# Side-chain edits in a nanobody against a Streptomyces carrier domain

The nanobody covered a largely helical surface of a carrier domain-containing protein from an unclassified Streptomyces, where glutamates lay among hydrophobic side chains, bordered by loops. All structures and binding outcomes described here were computed, and none was measured.

Target sequence: MSVSKQAFTDERAPYDEFMKELWAEVLGVEIDYDRGFLDNGGDSFRAVQIVNRVFEETGKEIDYLDVLEAQSPGALSRLLASAPSGR

Starting nanobody: QVKLEESGGGLVQAGGSLRLSCAASGSVLRIKIMGWFRQAPGKEREFVADINVPDGDTYYADSVKGRFTIYRDNYKNTVYLQMNSLKPEDTAVYYCNAKLFLSRPEYWGQGTQVTVSS

Co-folded model of the target and the binder:
């Protein structure tokens, strides 16, 4: 019976912790992880900040509209995992 | 906070092999990159190899390409450096390094000595 509580990263969602913390930092609030970017107080300016910070940290490009439409940090994390890598 | 514990160093003859291990504990979900640097006496610390933890992509210094292999075990929160075809020039203290997301401080292990005799 496998318990993966202390894994470096979740192989299915390797950016989950990063994305949760990034949203909290950019939005300046405690994040409801079951709600979308807009529902957590996001707007287009902050979505562009997310795009820029994601590129700075990972080398991956995502569309700011995908940030605005994200229904959770986890959804955006999974989208980021599928994006082309560039380190 | 992250703590790194290295092991696996030692004395080996030229042409031999060693495997270094670096176990991470603490805020391990925040780790972006783990890797190895080395410092020979009288020289600056130099990059050896690292791995992008989320993607698994690896990078190597030219001096070790084809001889060293870095890989991770996510369930043990451990990164390994397999060192083959060792040369006296590989003699150094090897340090594990972890870089975290979002401009957090990076972390270093205390180092493990690798000595390659001719």
């Amino acid at each position: 019976m496998s318990v993966s509580k202390q894994a470096f990263t979740d192989e299915r969602a390797p950016y989950d912790e990063f994305m949760k913390e990034l949203w909290a930092e950019v939005l300046g609030v405690e994040i409801d992880y079951d709600r979308g970017f807009l529902d957590n107080g996001g707007d287009s300016f902050r979505a562009v900040q997310i795009v820029n910070r994601v590129f700075e940290e990972t080398g991956k490009e995502i569309d700011y509209l995908d940030v605005l439409e994200a229904q959770s940090p986890g959804a955006l994390s999974r989208l980021l995992a599928s994006a082309p890598s560039g380190r | 906070q992250v703590k790194l514990e290295e092991s696996g160093g030692g004395l080996v003859q030229a042409g031999g092999s060693l495997r270094l291990s670096c176990a991470a504990s603490g805020s391990v979900l925040r780790i972006k990159i783990m890797g190895w640097f080395r410092q020979a006496p009288g020289k600056e610390r130099e990059f050896v190899a690292d791995i992008n933890v989320p993607d698994g992509d690896t990078y190597y210094a030219d001096s070790v390409k084809g001889r060293f292999t870095i890989y991770r075990d996510n369930y043990k929160n451990t990164v390994y450096l397999q060192m083959n075809s060792l040369k006296p020039e590989d003699t150094a203290v090897y340090y594990c390094n972890a870089k975290l997301f979002l401009s957090r401080p990076e972390y270093w292990g205390q180092g493990t000595q690798v000595t390659v005799s001719s």

Residues are numbered sequentially along each chain, without an antibody numbering scheme. Every edit was made in the nanobody, and each trial was compared with the working design, the best so far.

1. M34->I/N52->T altered a CDR1 methionine with no steady target contact and a CDR2 asparagine that grazed target R87. The modelled interaction became much weaker. No reliable pose emerged, which the sparse original contacts did not explain.

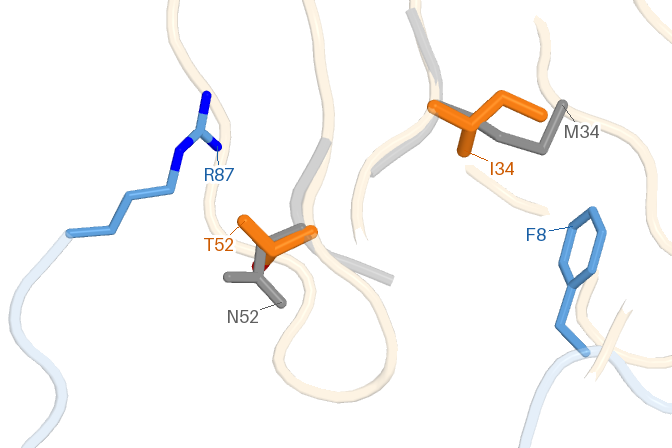
M34->I/N52->T overlaid on the earlier pose near target F8 and R87, with old side chains gray, new ones orange and target residues blue. These views use one predicted model apiece and draw its polar contacts as dashes; some don't hold up in repeat predictions, and the text doesn't count them.

2. L29->A/P54->L replaced a CDR1 leucine resting on target E17 and a CDR2 proline lying against target P14 and Y15. The pair greatly weakened the modelled interaction and left the pose uncertain. Leucine may have fitted poorly where the compact proline had constrained the loop, although the alanine could also have contributed.

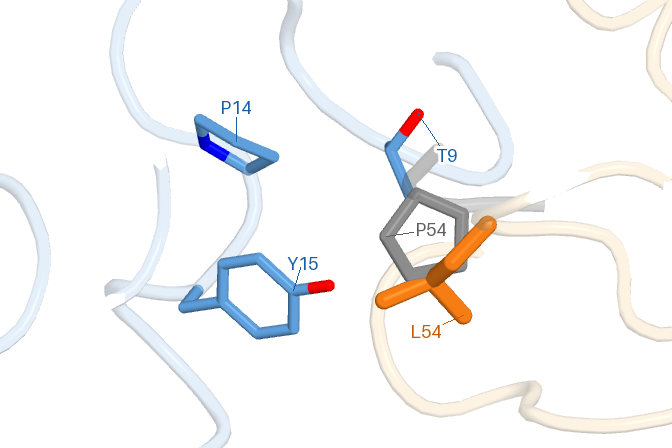
P54->L beside target T9, P14 and Y15.

3. D50->T/D55->M exchanged two CDR2 aspartates. D50 formed a salt bridge with target R87, while D55 formed one with target K60 and hydrogen-bonded to target Y15 and S85. The modelled interaction was far weaker, and the nanobody could not be placed with confidence. Neutral side chains cannot form salt bridges, so lost charge pairing was a plausible cause.

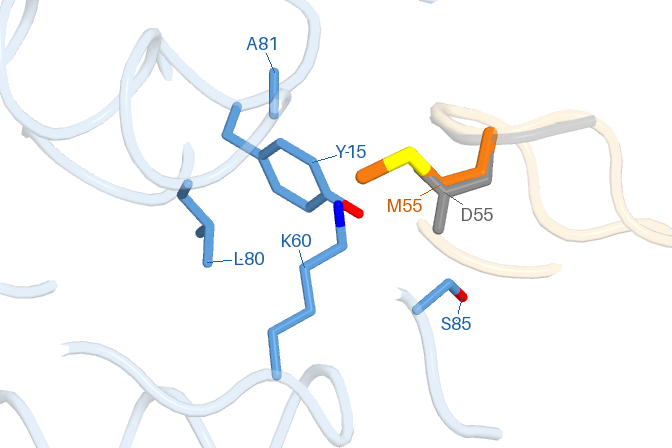
D55->M overlaid on the earlier pose, with target Y15, K60, L80, A81 and S85.

4. D50->E/L102->R lengthened the acid paired with target R87 and replaced a CDR3 leucine that nestled among target F18, E21, L22 and E57, its backbone hydrogen-bonded to E57. A much weaker modelled interaction followed, without a dependable pose. Despite the nearby acids, arginine may have been ill suited to the hydrophobic floor of this pocket.

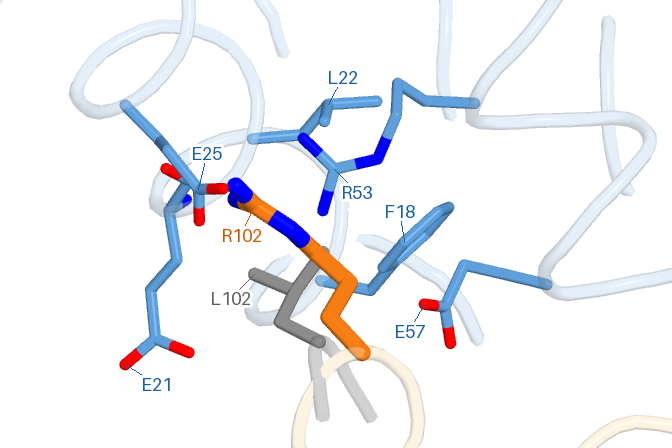
L102->R overlaid on the earlier pose, among target F18, E21, L22, E25, R53 and E57.

5. R30->M/M34->I changed two CDR1 residues: an arginine that lay against target E21 and formed a salt bridge with it, and the methionine lacking steady contact. The modelled interaction grew stronger, and this became the working design. M30 lay across target E17 and E21, and I34 reached target F8. The added nonpolar contact may have outweighed the lost salt bridge, though the contributions of the two edits were not separated.

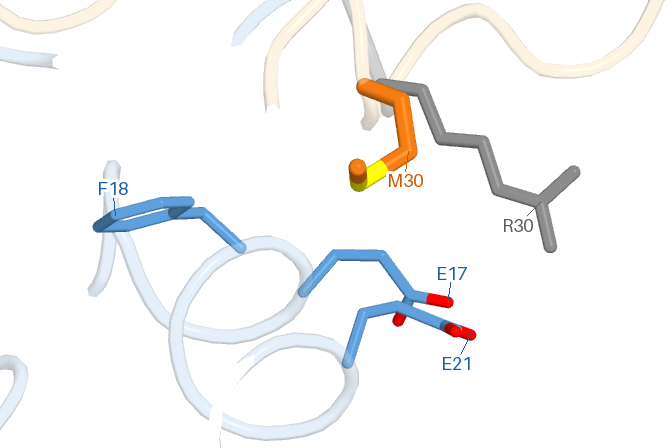
R30->M with target E17, F18 and E21.

6. L29->G/Y59->I removed the CDR1 side chain on target E17 and replaced a CDR2 tyrosine that no longer had a steady contact. Together they strengthened the modelled interaction, and both were carried forward. G29 only brushed target E17 and F18 and I59 made no lasting contact, but framework N74 gained a hydrogen bond to target T9. Glycine's small size and flexibility perhaps let the nanobody settle differently against that target loop.

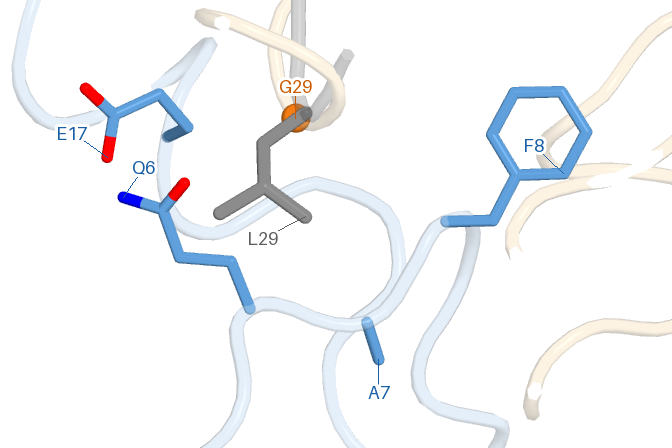
L29->G near target Q6, A7, F8 and E17.

7. I34->W/D50->E enlarged both the CDR1 isoleucine on target F8 and a CDR2 aspartate that by now had no steady partner. The modelled interaction weakened sharply, and no trustworthy pose remained. Tryptophan may have crowded the space around F8, but D50->E had also been present in trial 4 and could not be excluded.

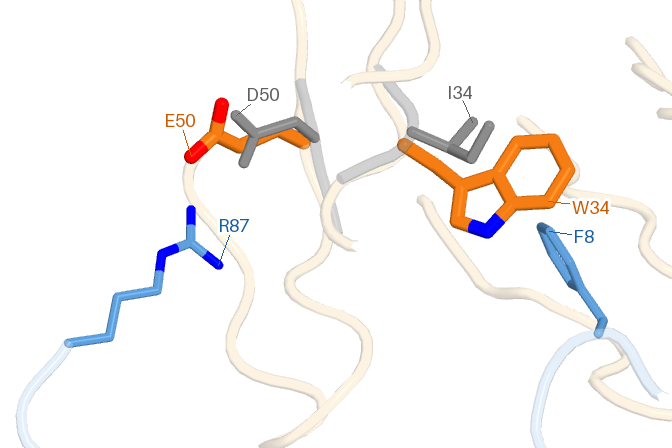
I34->W/D50->E overlaid on the earlier pose, with target F8 and R87.

8. M30->R/N52->T restored arginine where methionine lay on target E17 and E21, and changed a CDR2 asparagine now without steady contact. The result was a far weaker modelled interaction with an unresolved pose. Methionine may have suited this surface better than arginine, although the threonine, shared with trial 1, confounded that reading.

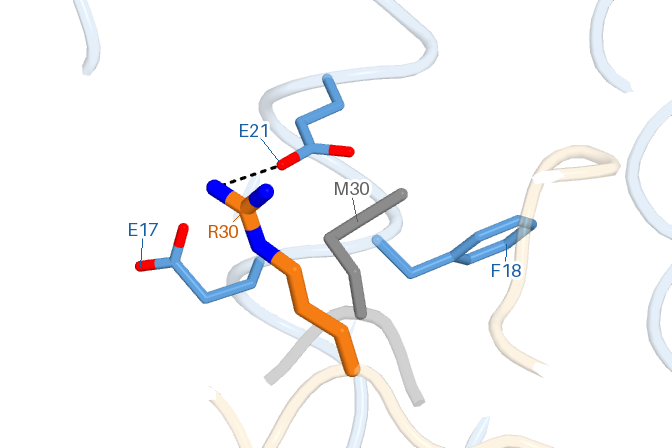
M30->R facing target E17, F18 and E21.

9. P54->V/S103->Y replaced the CDR2 proline on target Y15 and a CDR3 serine that skimmed target E57. The modelled interaction got weaker. V54 still met target Y15, and Y103 lay against target E56 and hydrogen-bonded to it. The contacts did not account for the decline, which might have reflected the loss of proline's backbone restraint.

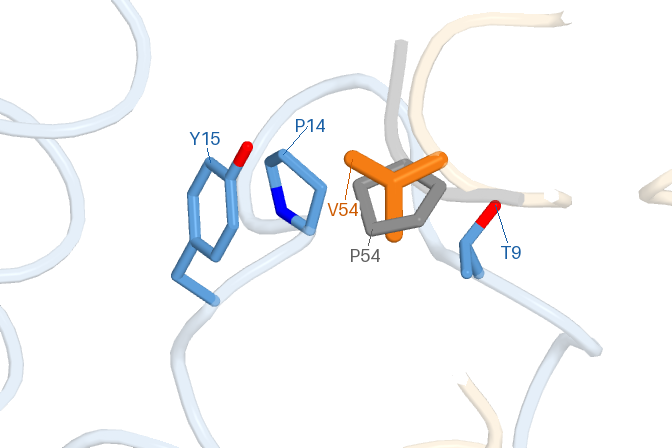
P54->V next to target T9, P14 and Y15.

10. I33->T/N52->T placed threonines at a CDR1 and a CDR2 position, neither then in steady contact with the target. This time the modelled interaction was stronger, and the variant became the working design. Neither threonine made a lasting contact, but nanobody D57 gained a hydrogen bond to target S85, suggesting an indirect effect on loop shape. Given trials 1 and 8, the effect of N52->T apparently depended on the edits accompanying it.

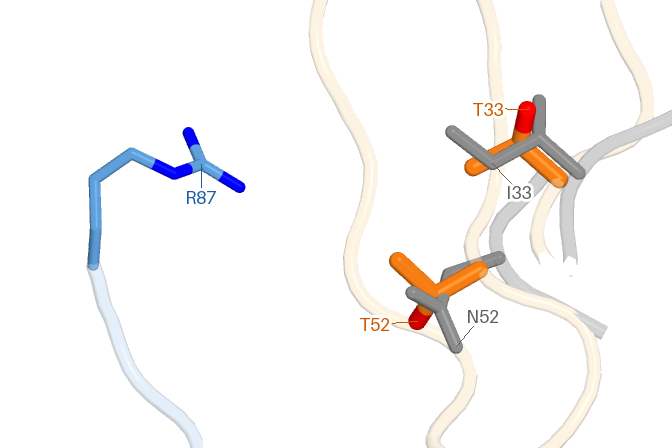
I33->T/N52->T shown with target R87.

11. G29->T/L102->V changed the CDR1 glycine that brushed target F8, E17 and F18, and shortened the CDR3 leucine in the pocket formed by target F18, E21, L22 and E57. The modelled interaction came out much weaker. T29 met target Q6, while V102 kept the backbone hydrogen bond and touched target F18, E21 and E25 but no longer L22. Valine probably underfilled the pocket, and threonine may have restricted CDR1.

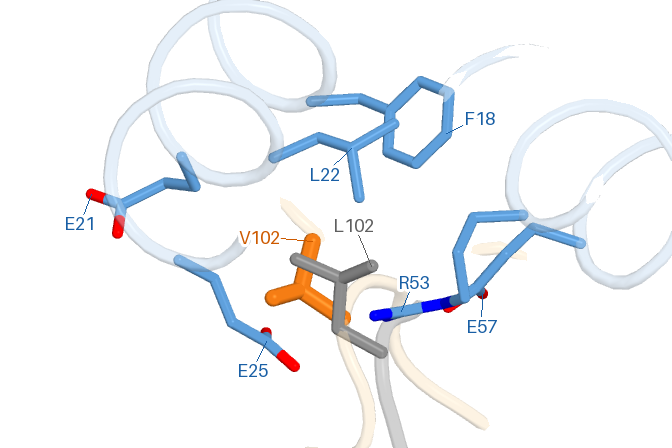
L102->V among target F18, E21, L22, E25, R53 and E57.

12. M30->I/D57->K exchanged the CDR1 methionine on target E17 and E21 and reversed the charge of the CDR2 aspartate bonded to target S85. The modelled interaction was greatly weakened. I30 kept the same partners, but K57 found none. Nanobody D55 lost its bonds to target Y15 and K60, and nanobody K32 its salt bridge to target E57. A positive charge near the target's basic C-terminal end may have displaced CDR2.

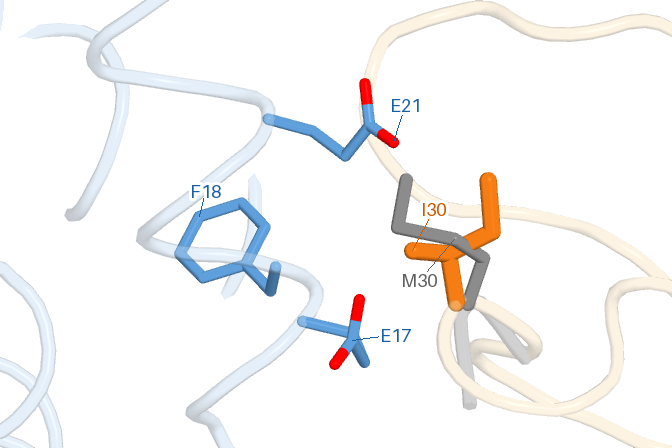
M30->I against target E17, F18 and E21.

13. G29->E/P54->T replaced the CDR1 glycine close to target F8, E17 and F18 and the CDR2 proline on target Y15. A large weakening of the modelled interaction resulted. E29 lay against the like-charged target E17, while T54 touched target P14 and Y15 and hydrogen-bonded to the latter. Nanobody D55 lost its links to target Y15 and K60, and nanobody D57 its link to target S85, consistent with proline having held CDR2 in register.

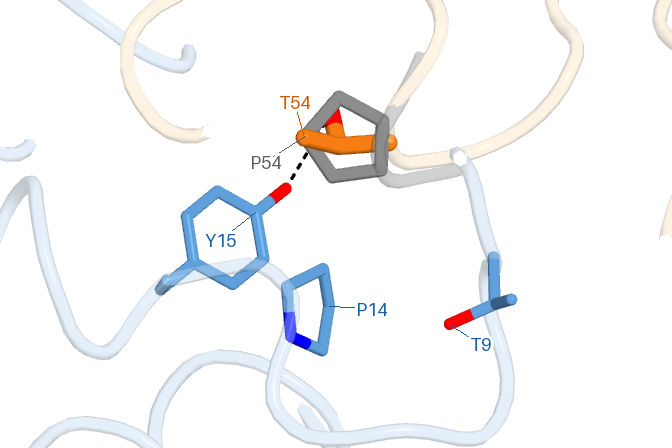
P54->T with target T9, P14 and Y15.

14. I59->V/L102->K trimmed a CDR2 isoleucine, by then resting on target R87, and put lysine in place of the CDR3 leucine at the target F18/L22 pocket. The modelled interaction became far weaker. K102 formed salt bridges with target E21 and E25 but left F18 and L22. V59 only grazed target R87, and nanobody D57 lost its bond to target S85. Exposed charge pairs seemed a poor substitute for hydrophobic burial.

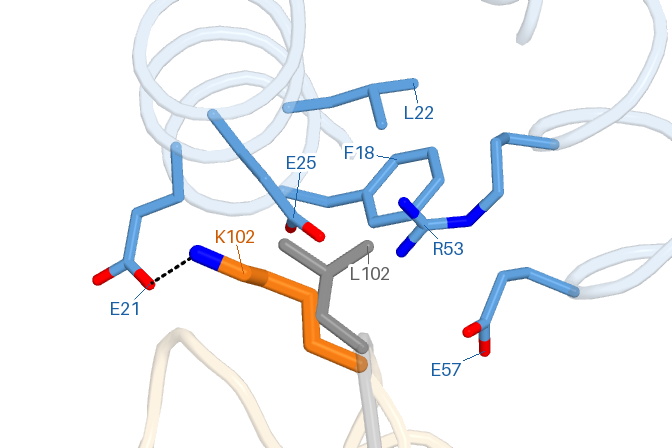
L102->K among target F18, E21, L22, E25, R53 and E57.

15. K32->R/L102->H changed the CDR1 lysine paired with target E57 and the CDR3 leucine seated on target F18 and L22. These edits left the modelled interaction much weaker. R32 lost the salt bridge and scarcely reached E57. H102 still touched target F18, E21 and L22, adding hydrogen bonds to target R53 and the F18 backbone. Either the lost charge pair or the cost of burying a polar ring could have been responsible.

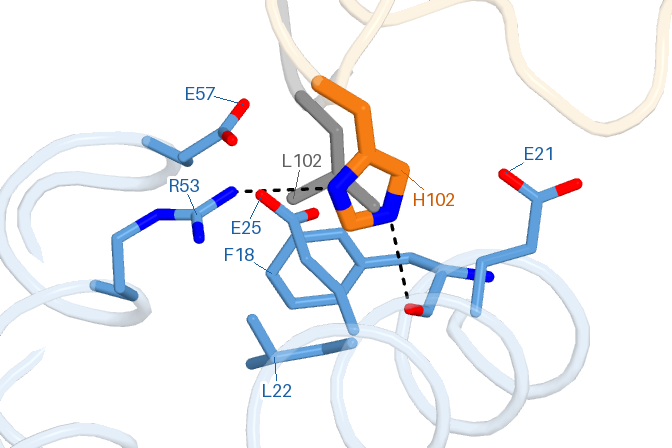
L102->H with target F18, E21, L22, E25, R53 and E57.

16. D57->L/S103->E replaced the CDR2 aspartate bonded to target S85 and the CDR3 serine beside target E57. The modelled interaction was essentially unchanged, and the working design was retained. L57 lay against target R87 and made a backbone hydrogen bond to it. E103 paired with target R53 but sat near the acidic target E25, E56 and E57. Gains and losses may have cancelled, and the S85 bond appeared replaceable.

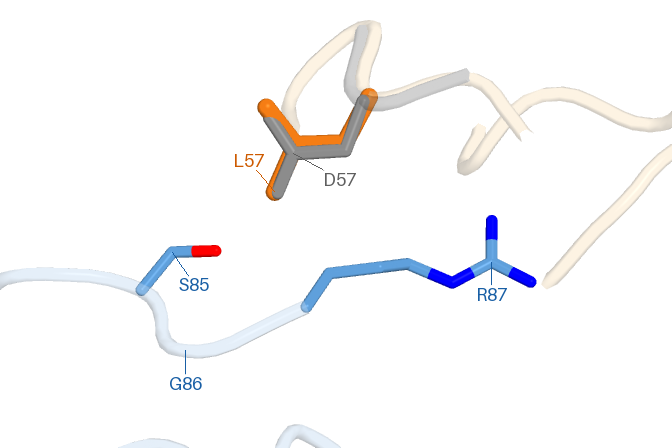
D57->L beside target S85, G86 and R87.

17. V28->Y/L102->W introduced aromatic rings in place of a CDR1 valine on target F8 and the CDR3 leucine on target F18 and L22. The modelled interaction weakened. Y28 met target A7 instead, while W102 touched target F18, L22, R53 and E57 and hydrogen-bonded to target E21. Nanobody N74 reached target E11, but nanobody N77, F101 and R104 lost their links to target Q6, Y15 and E21, respectively. The extra bulk probably shifted the binder.

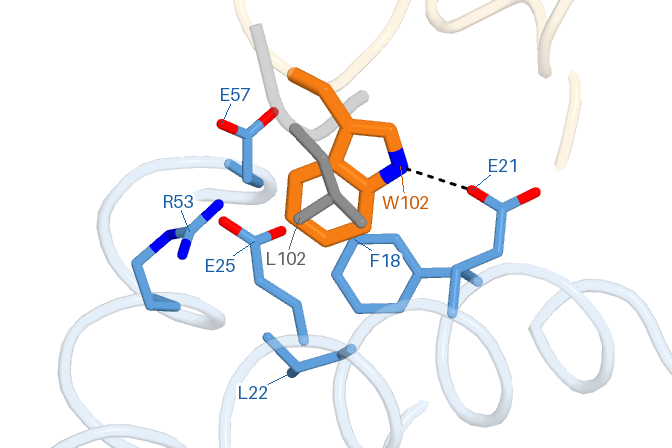
L102->W among target F18, E21, L22, E25, R53 and E57.

18. F101->I/L102->I altered adjacent CDR3 residues, the phenylalanine spanning target Y15 and F18 and the leucine in the neighbouring pocket. The modelled interaction was much weaker, and no convincing pose was found. Both side chains remained hydrophobic, so shape likely mattered: isoleucine lacks the flat ring and branches closer to the backbone than leucine.

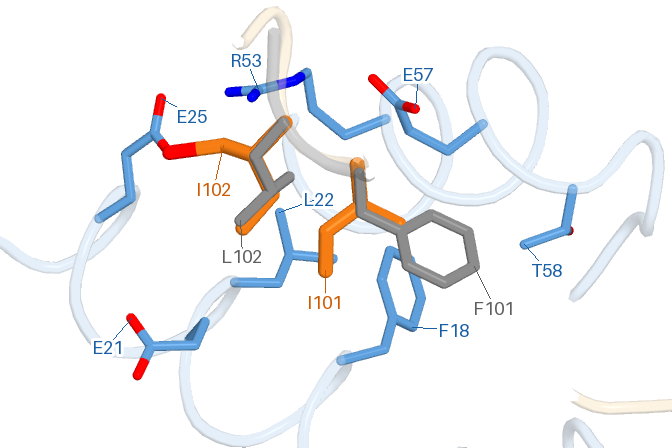
F101->I/L102->I with target F18, E21, L22, E25, R53, E57 and T58.

19. G26->N/D55->P changed a CDR1 glycine with no steady contact and the CDR2 aspartate bonded to target Y15 and K60. The modelled interaction weakened greatly. N26 gained no partner, and P55 only brushed Y15. Losing the carboxylate's hydrogen bond and salt bridge was the likeliest cause, in keeping with trial 3.

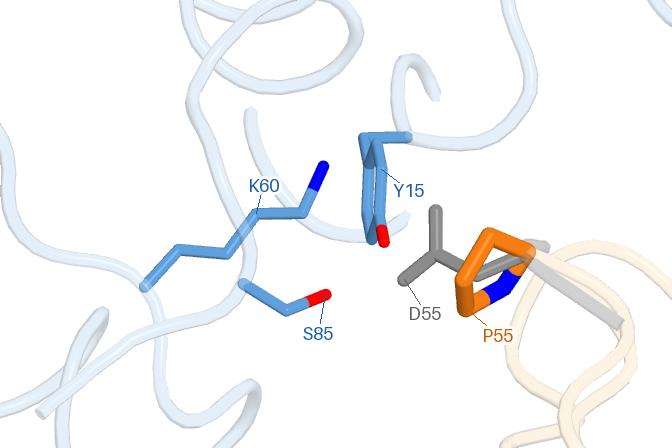
D55->P near target Y15, K60 and S85.

The best design overall came from trial 10 and carried L29->G/R30->M/I33->T/M34->I/N52->T/Y59->I. Its modelled interaction was far stronger than that of the starting nanobody, and its interface was predicted with confidence.

Final nanobody: QVKLEESGGGLVQAGGSLRLSCAASGSVGMIKTIGWFRQAPGKEREFVADITVPDGDTIYADSVKGRFTIYRDNYKNTVYLQMNSLKPEDTAVYYCNAKLFLSRPEYWGQGTQVTVSS

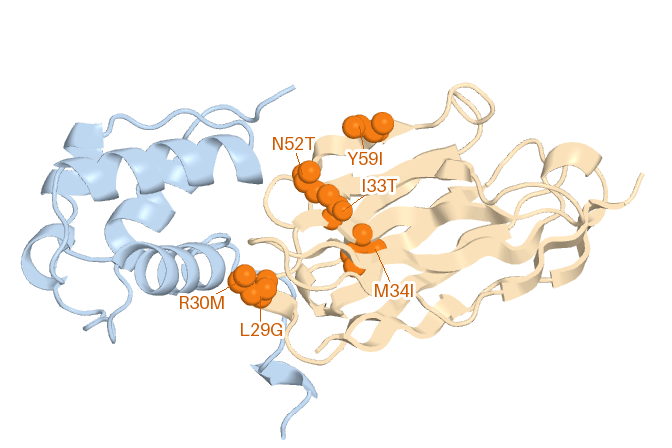
The final complex, with the target pale blue, the nanobody pale orange and side chains differing from the start as orange spheres.

The predictions favored a binder that covered the target's hydrophobic residues closely, although paired edits left each individual preference an inference. In CDR3, nanobody F101 supplied an aromatic ring for target Y15 and F18, and L102 a medium-sized aliphatic side chain for target F18 and L22. Target F8 was enclosed by nanobody A24, V28, I31, I34, V53, N74, N77 and V79, a mostly nonpolar set of modest size, with N77 also bonding to the target backbone. Glycine at nanobody position 29 and methionine at 30 suited the surface around target E17 and E21.

Around these patches, the predictions favored nanobody P54 against target Y15, D55 paired with target Y15 and K60, K32 with target E57, and R104 with target E21 and E25. Nanobody position 57 accepted aspartate or, alongside another edit, leucine. The changes to avoid were charged, polar or reshaped side chains at nanobody 102, bulky rings at 28 or 34, positive charge at 57, and loss of the proline at 54 or the acid at 55. New hydrogen bonds and salt bridges did not strengthen the modelled interaction when they came at the expense of these contacts.